Side-chain swaps in a nanobody against 4-diphosphocytidyl-2C-methyl-D-erythritol synthase

The target is 4-diphosphocytidyl-2C-methyl-D-erythritol synthase from Cyanophyceae.

Target sequence: MKDIGLIILAAGKASRMGKPKQLLIYQGSSLISLAVKVGLNSICESVVVVLGAYAEIIKPEINNLPIQIIENPDWETGMSSSIRAGINSINQSNLNLDAVIIALADQPLISEAVFNQLISKYQDTKNKIIASAYDDVVGVPALFDKSIFSELMDIEGDRGAKALMRKYQDEVLTIPVAEAAIDIDTQDDYQKLLNA

Starting nanobody sequence: EVQLVESGGGLVQPGGSLTLSCAASGSTIINALMAWYRQAPGKKRELVAEITANGFTRYMDSVKGRFTISRDNAKNSVYLQMNSLRAEDTAVYYCAAKRYIRGLGRKHHWGQGTLVTVSS

Predicted complex (target, then binder):
């Protein structure tokens, strides 16, 4: 059986909202706390959270959970720097993981079943990348075999894991994850989440 | 700290069935990833099956369809139903609780094991 790490990216700045979206409340928990607890309920071997813009005010929400928190000072250079920080943390650990899942803190409808489905497909196939598919988009949450870690370390810019998945599109297996289409970027997004 | 005690091992003929039980004490297992491992003579300990707190299960390929892991959180217990037993299933079976440790991933808490022998 394969050992999988979870990397939750939460380093971005929510400039359109004027406050940290990671701290918005849904179902009695902040979005970041919810994302972490979902990861902890999955089959994943470890949970790593990458913080950036709002690290000092987000950290207290999750500091009591059995996770690793990585602060990325280079978060302004784009999502690729946060992915590198997460992978580097995994490479420095003694966990010897077979793969990682990259997920976002701003997708509040993602359940642990999504992570477990990605892992099941990874175990049942030879594919090195298992990704979420929604609205004609292939994206995160997505699982990457350890043979892909050096390429995850080499990507640049804001598109992060999506750019790599397009590069290797013939090697990517997808699972349908309609709930991955819901991400919180504006106050209107948040209001729609609360009214759903 | 959690304490795990396995029971239900024994001698069984090929094609037979056994139910292994793992009783936990000292801590609740309600939030734990629980697992069964086995170790045959001269072989490394291997993961047989695991079950999450929410009931998601995984199995090694050679036992899939024959073995069923389950949990009863009210009894603080985990079970392994073993059907269609084969000689290669002969091993000491260990219950494990896998708990997150900050910065270290999941650490195993082991039971003492129960012997299963499949022989004609």
């Amino acid at each position: 059986m394969k050992d999988i790490g979870l990397i939750i990216l939460a380093a971005g700045k929510a400039s359109r909202m004027g406050k940290p979206k990671q701290l918005l409340i849904y179902q009695g928990s902040s979005l970041i706390s919810l994302a972490v607890k979902v990861g902890l309920n999955s089959i994943c071997e470890s949970v790593v959270v990458v913080l950036g813009a709002y690290a000092e005010i987000i950290k207290p929400e999750i500091n009591n959970l059995p996770i690793q928190i990585i602060e990325n000072p280079d978060w302004e250079t784009g999502m690729s720097s946060s992915i590198r920080a997460g992978i580097n943390s995994i490479n420095q650990s003694n966990l010897n993981l077979d793969a990682v899942i990259i997920a976002l803190a701003d997708q509040p409808l993602i359940s642990e079943a999504v992570f477990n489905q990605l892992i099941s497909k990874y175990q049942d196939t030879k594919n090195k990348i298992i990704a979420s598919a929604y609205d004609d988009v292939v994206g995160v949450p997505a699982l990457f075999d350890k043979s892909i870690f050096s390429e995850l370390m080499d990507i640049e810019g804001d598109r992060g894991a999506k750019a790599l998945m397009r590069k290797y599109q013939d090697e990517v297996l997808t699972i349908p994850v309609a709930e991955a289409a819901i991400d919180i970027d504006t106050q209107d997004d948040y209001q729609k989440l609360l009214n759903a | 700290e959690v304490q795990l005690v396995e029971s239900g091992g024994g001698l069984v003929q090929p094609g037979g069935s056994l139910t292994l039980s793992c009783a936990a004490s000292g801590s609740t297992i309600i939030n734990a990833l629980m697992a069964w491992y086995r170790q045959a003579p001269g072989k490394k300990r291997e993961l047989v099956a695991e079950i999450t707190a929410n009931g998601f299960t995984r199995y090694m390929d050679s036992v899939k369809g024959r073995f069923t892991i389950s949990r009863d959180n009210a009894k603080n217990s985990v079970y392994l139903q073993m059907n269609s037993l084969r000689a290669e299933d002969t091993a000491v079976y260990y219950c494990a609780a896998k708990r997150y440790i900050r910065g270290l991933g999941r650490k195993h808490h082991w039971g003492q094991g129960t012997l299963v022998t499949v022989s004609s």

All structures and effects on binding described here are a prediction model's estimates, not measurements.

1. The first variant carries Leu33Ile + Glu50Arg, in the binder's CDR1 and CDR2. Both original residues graze target Ile43, and Glu50 also brushes target Met1. Predicted binding is greatly reduced, and the starting design remains the parent sequence. The variant cannot be placed reliably on the target, and such light original contacts do not explain the loss.

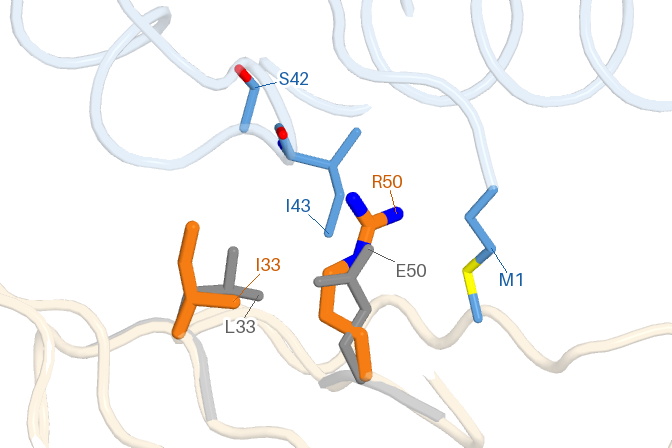
Leu33Ile + Glu50Arg overlaid on the parent pose near target Met1, Ser42 and Ile43, with old side chains gray, new ones orange and target residues blue. These views use one predicted model apiece and draw its polar contacts as dashes; some don't hold up in repeat predictions, and the text doesn't count them.

2. Gly103Pro + Gly105Asp replaces two glycines in the binder's CDR3, the first lightly touching target Gln68 and the second target Glu45, Ser46 and Leu95. The modelled interface deteriorates sharply. No dependable pose emerges, but proline may restrict a bend that the loop needs, and aspartate may be repelled by target Glu45.

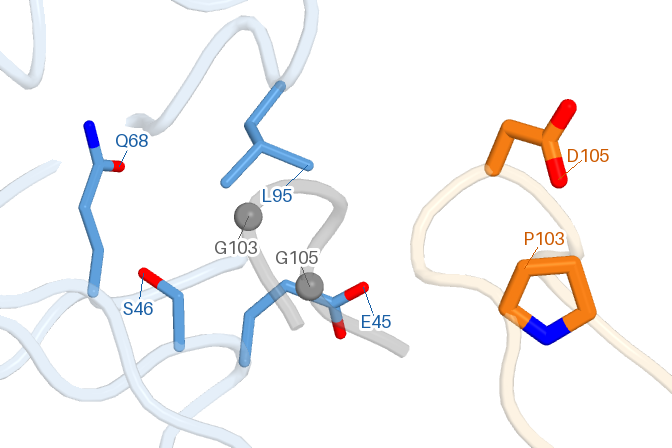
Gly103Pro + Gly105Asp overlaid on the parent pose, with target Glu45, Ser46, Gln68 and Leu95.

3. Arg58Ser + Arg102Lys exchanges two binder arginines. Arg58, in CDR2, lies against target Met1, Ile43 and Gln123, and hydrogen-bonds to Gln123 and the Lys2 backbone. Arg102, in CDR3, hydrogen-bonds to the target backbone at Asn63, Leu65 and Ile67. Predicted affinity is far lower, with no well-defined complex. Serine probably lacks the reach of arginine, and lysine its ability to bridge several carbonyls, although the two effects cannot be separated.

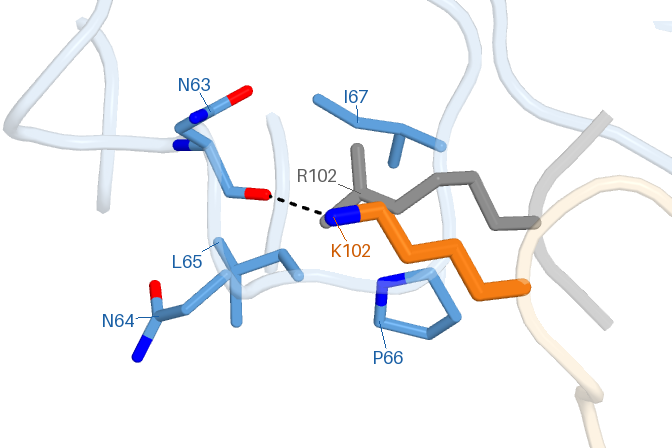
Arg102Lys beside the target segment from Asn63 to Ile67.

4. Phe56Tyr + Arg58Gln falls within CDR2, where Phe56 rests on target Ile43 and Asn116, and Arg58 spans target Met1, Lys2, Ile43 and Gln123. The pair greatly reduces predicted binding and leaves the binder's placement uncertain. Glutamine can still form hydrogen bonds, but it is shorter and uncharged, and may fail to link these target residues.

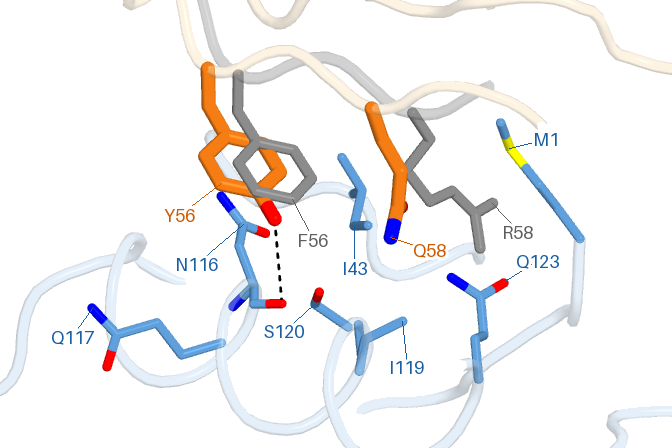
Phe56Tyr + Arg58Gln with target Met1, Ile43, Asn116 and Gln123.

5. In Arg58Ile + Arg102Leu, aliphatic side chains replace the binder arginines that bond to target Lys2 and Gln123 and to target Asn63, Leu65 and Ile67, respectively. Predicted affinity is much lower. The model finds no convincing arrangement, plausibly because neither new side chain can donate a hydrogen bond to the target backbone.

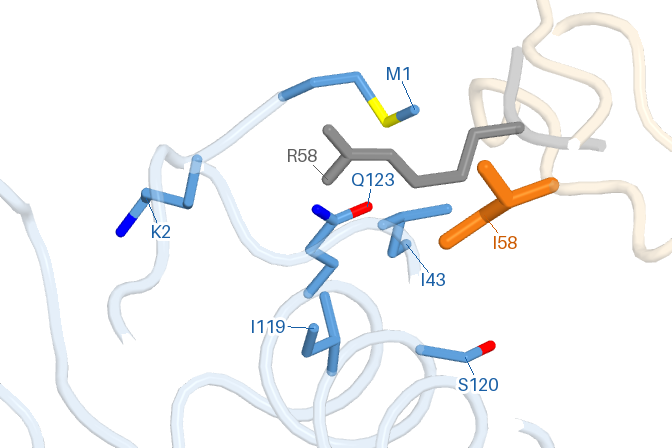
Arg58Ile with target Met1, Lys2, Ile43 and Gln123.

6. Arg102Phe + Arg106His puts two rings into CDR3. In the parent sequence, Arg102 bonds to the target loop around Leu65, while Arg106 bonds to the backbone of target Ser42 and Cys44, lies along Glu45 and hydrogen-bonds to it through its own backbone. The modelled interface deteriorates severely, leaving no trustworthy pose. The rings presumably cannot reproduce the reach and multiple donors of arginine.

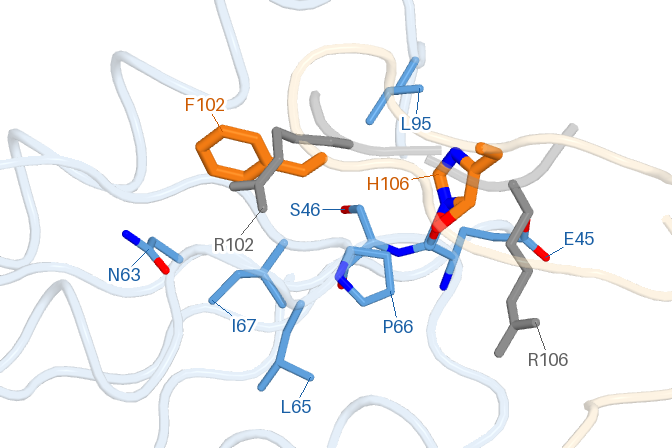
Arg102Phe + Arg106His with target Glu45, Ser46, Asn63, Leu65 and Ile67.

7. Tyr100Phe removes a hydroxyl from CDR3. The tyrosine sits among target Leu40, Glu45, Ser46 and Pro66 and hydrogen-bonds to the Cys44 backbone. Predicted binding is improved, and this variant becomes the parent sequence. Phenylalanine keeps the packing and adds target Val47, suggesting that nonpolar fit matters more here than the hydroxyl's bond. The gain comes despite costs elsewhere: binder Arg102 loses its bonds to target Leu65 and Ile67, binder Arg106 loses a backbone-mediated bond to target Glu45, and binder Glu50 now lies near that same acidic residue.

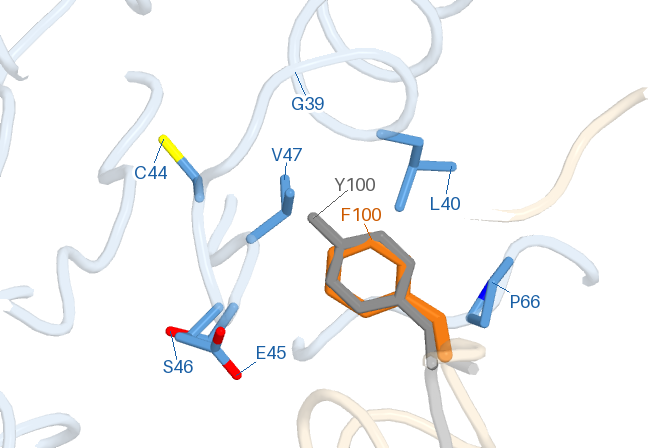
Tyr100Phe among target Leu40, Cys44, Glu45, Ser46, Val47 and Pro66.

8. The single swap Gly103Ser adds a small side chain where CDR3 skims target Ile67 and Gln68. Predicted affinity is far lower than for the new parent sequence. Serine settles against target Gln68, so the contacts do not account for the loss. One possibility is that the loop needs a backbone conformation that glycine adopts more readily than serine.

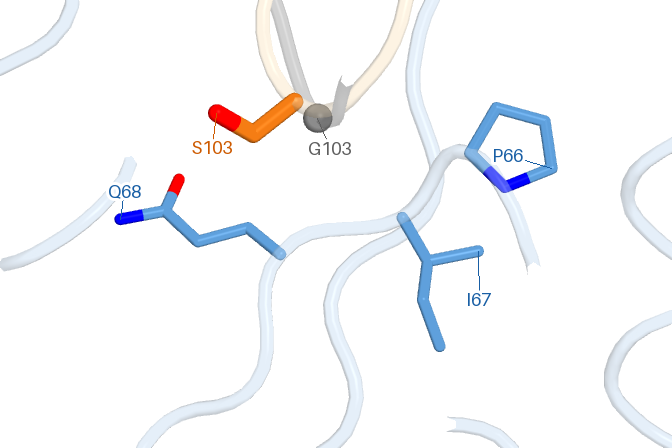
Gly103Ser beside target Pro66, Ile67 and Gln68.

9. Thr52Ala + Phe56Tyr alters two CDR2 residues that press against target Ile43, with Phe56 also meeting target Asn116. Predicted binding is reduced. Tyrosine retains the ring's contacts and adds a hydrogen bond to the target Asn116 backbone, whereas alanine hardly reaches Ile43. Lost packing may outweigh the new bond, though neither swap is tested alone.

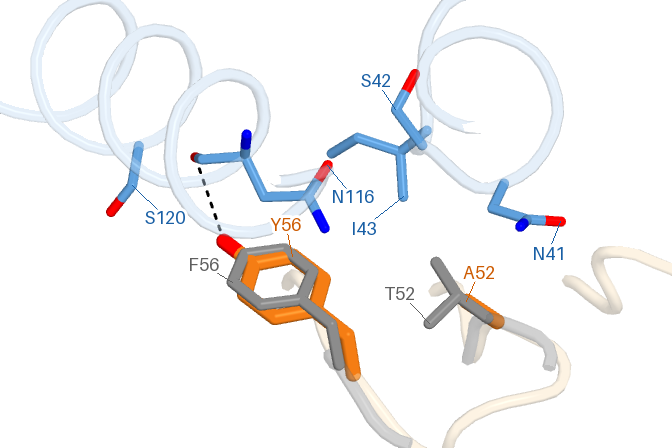
Thr52Ala + Phe56Tyr with target Ser42, Ile43, Asn116 and Ser120.

10. Gly103Ser + Arg106Tyr changes the binder glycine near target Ile67 and Gln68, together with the arginine that bonds to target Ser42 and Cys44 and rests on Glu45. The modelled interface deteriorates greatly, and the docking becomes unreliable. Tyrosine probably cannot replace the arginine's hydrogen bonds, but the serine swap is already damaging alone, so the share due to tyrosine is unknown.

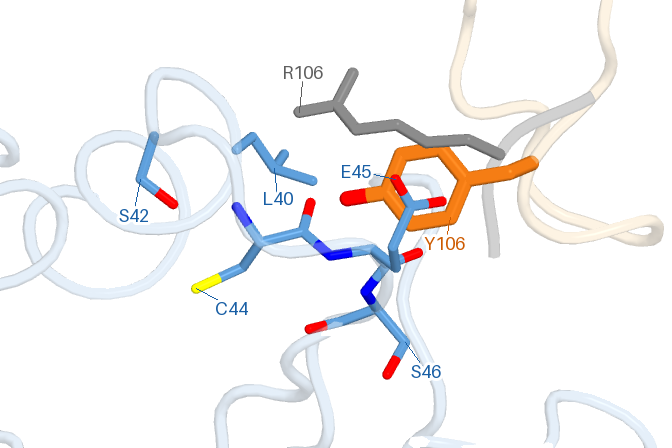
Arg106Tyr overlaid on the parent pose, with target Leu40, Ser42, Cys44 and Glu45.

11. Phe56Met + Gly105Trp replaces the binder ring on target Ile43 and Asn116 and the glycine bordering target Glu45, Ser46 and Leu95. A large reduction in predicted binding follows, without a credible pose. Tryptophan may be too bulky for a loop passing so near the target, and flexible methionine may cover Ile43 less well than a flat ring.

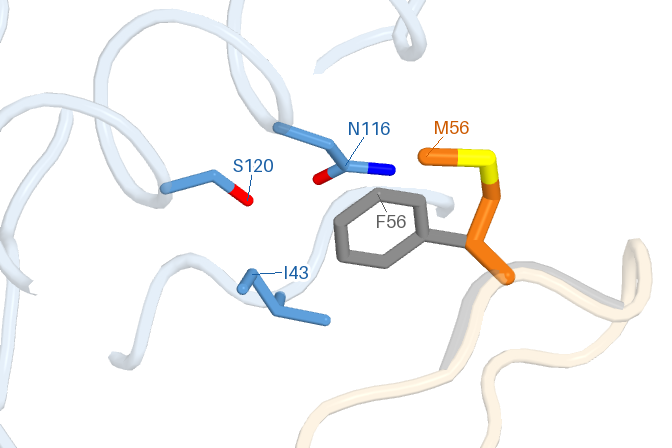
Phe56Met overlaid on the parent pose, with target Ile43, Asn116 and Ser120.

12. Thr52Val + Phe100Leu involves the binder threonine against target Ile43 and the ring amid target Leu40, Glu45, Ser46, Val47 and Pro66. Predicted affinity is much lower. Valine preserves the Ile43 contact and binder Arg102 regains its bond to target Leu65, but leucine holds only Pro66. The likeliest cause is that leucine underfills the site occupied by the ring.

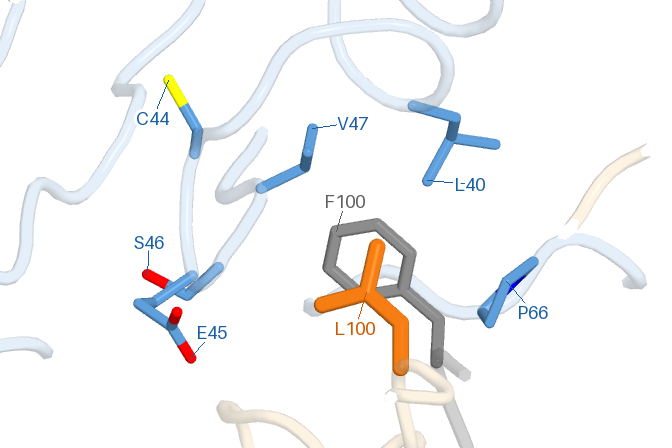
Phe100Leu among target Leu40, Glu45, Ser46, Val47 and Pro66.

13. Ile101Val + His108Arg changes two CDR3 residues, of which Ile101 grazes target Pro66 and His108 has no persistent target contact. The modelled interface improves greatly, and both swaps enter the parent sequence. Arg108 forms a salt bridge with target Glu45, valine still only grazes Pro66, and binder Arg102 recovers its bond to the target Leu65 backbone. The new charge pair probably drives the gain, although valine may contribute.

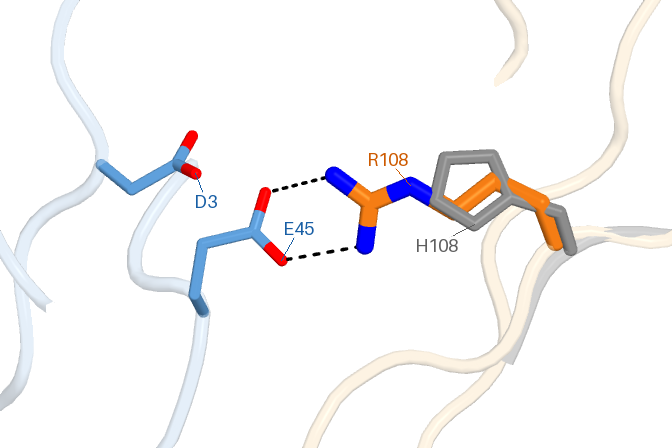
His108Arg with target Asp3 and Glu45.

14. Phe100Tyr + Arg108Lys restores the hydroxyl to the binder ring lying among target Leu40, Val47 and Pro66, and shortens the residue paired with target Glu45. Relative to the updated parent sequence, predicted binding is reduced. Tyrosine regains the bond to target Cys44 but gives up packing with Glu45 and Val47, and lysine makes no lasting contact. Positive charge alone thus seems insufficient at binder position 108, where the length and forked tip of arginine may be needed.

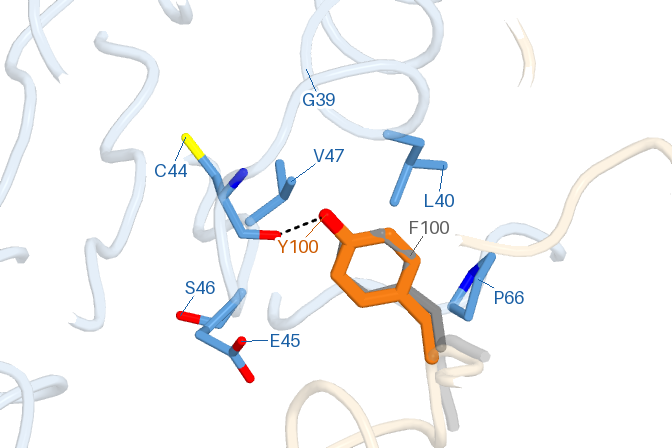
Phe100Tyr among target Leu40, Cys44, Glu45, Val47 and Pro66.

15. Phe56Ile + Tyr59Glu replaces two CDR2 aromatics. Phe56 covers target Ile43 and Asn116, and the backbone of Tyr59 hydrogen-bonds to target Gln123. The variant has far lower predicted affinity. Isoleucine loses Ile43 and scarcely meets Asn116, while glutamate lacks the Gln123 bond and merely brushes target Met1. Both changes plausibly loosen the hold of CDR2.

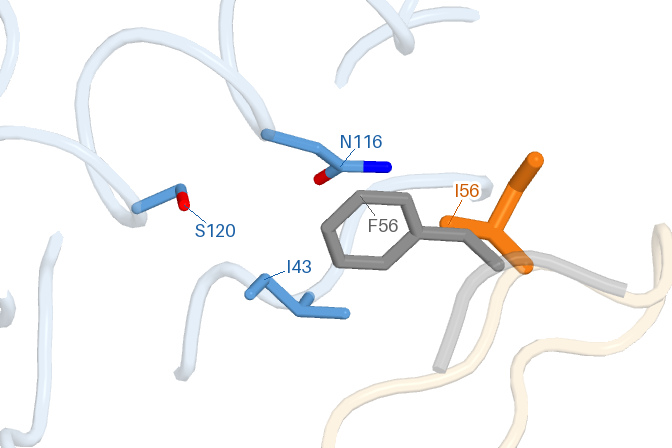
Phe56Ile with target Ile43, Asn116 and Ser120.

16. Gly103Asn + Lys107Gln places amides at two CDR3 positions that have no consistent target contact in the current parent sequence. Predicted binding is improved, and both swaps are kept. The Asn103 backbone hydrogen-bonds to that of target Ile67, while Gln107 still has no stable partner on the target. Asparagine adopts glycine-like backbone conformations more readily than serine or proline, which could reconcile the results at this position. However, the parent sequence has changed since those variants, and Gln107 may also play a part.

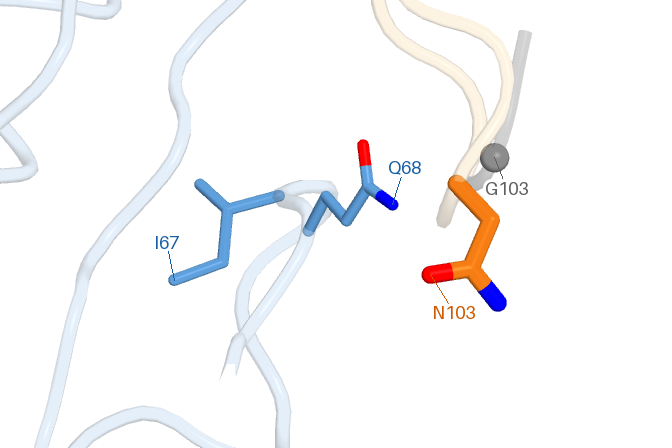
Gly103Asn beside target Ile67 and Gln68.

The best design overall is variant 16, which carries Tyr100Phe + Ile101Val + Gly103Asn + Lys107Gln + His108Arg, all in CDR3. Its interface is modelled with confidence, and its predicted affinity is far higher than that of the starting nanobody.

Final sequence: EVQLVESGGGLVQPGGSLTLSCAASGSTIINALMAWYRQAPGKKRELVAEITANGFTRYMDSVKGRFTISRDNAKNSVYLQMNSLRAEDTAVYYCAAKRFVRNLGRQRHWGQGTLVTVSS

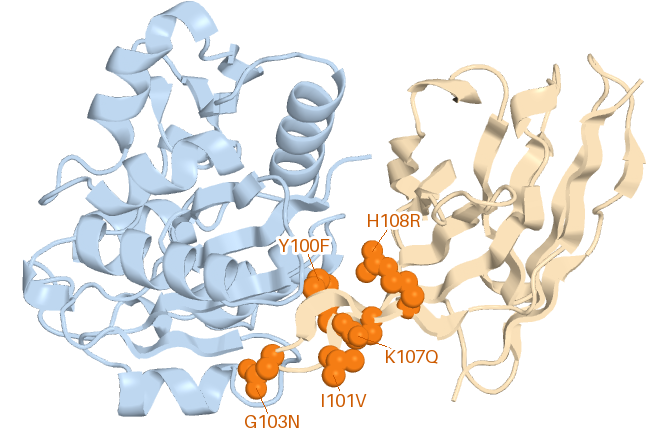
The final complex, with the target pale blue, the binder pale orange and side chains that differ from the start shown as orange spheres.

Against this target, the predictions favor two aromatic anchors supported by arginines. Binder position 100 does best with phenylalanine, which reaches target Val47 as well as Leu40 and Pro66. Position 56 likewise suits phenylalanine, lying on target Ile43 and Asn116. Arginine is preferred at binder positions 58, 102 and 106, where it bonds to the target backbone around Lys2, Asn63 and Ser42 to Cys44, respectively, although these arginines are only ever replaced in paired swaps. A further arginine at 108 pairs with target Glu45.

In the final model, binder Lys98 also bridges to target Glu45, binder Lys64 to target Asp124, and binder Asn54 and Tyr59 hydrogen-bond to target Glu112 and Gln123. Binder Glu50 and Asp61 remain near like charges, target Glu45 and Asp124, at an unknown cost.

Within CDR3, the predictions favor asparagine or glycine at 103 and glycine at 105. They disfavor serine at 103 and, on the weaker evidence of paired swaps, proline there, bulky or acidic residues at 105, lysine at 108, aliphatic replacements for either aromatic anchor, and loss of the arginines that grip the target backbone.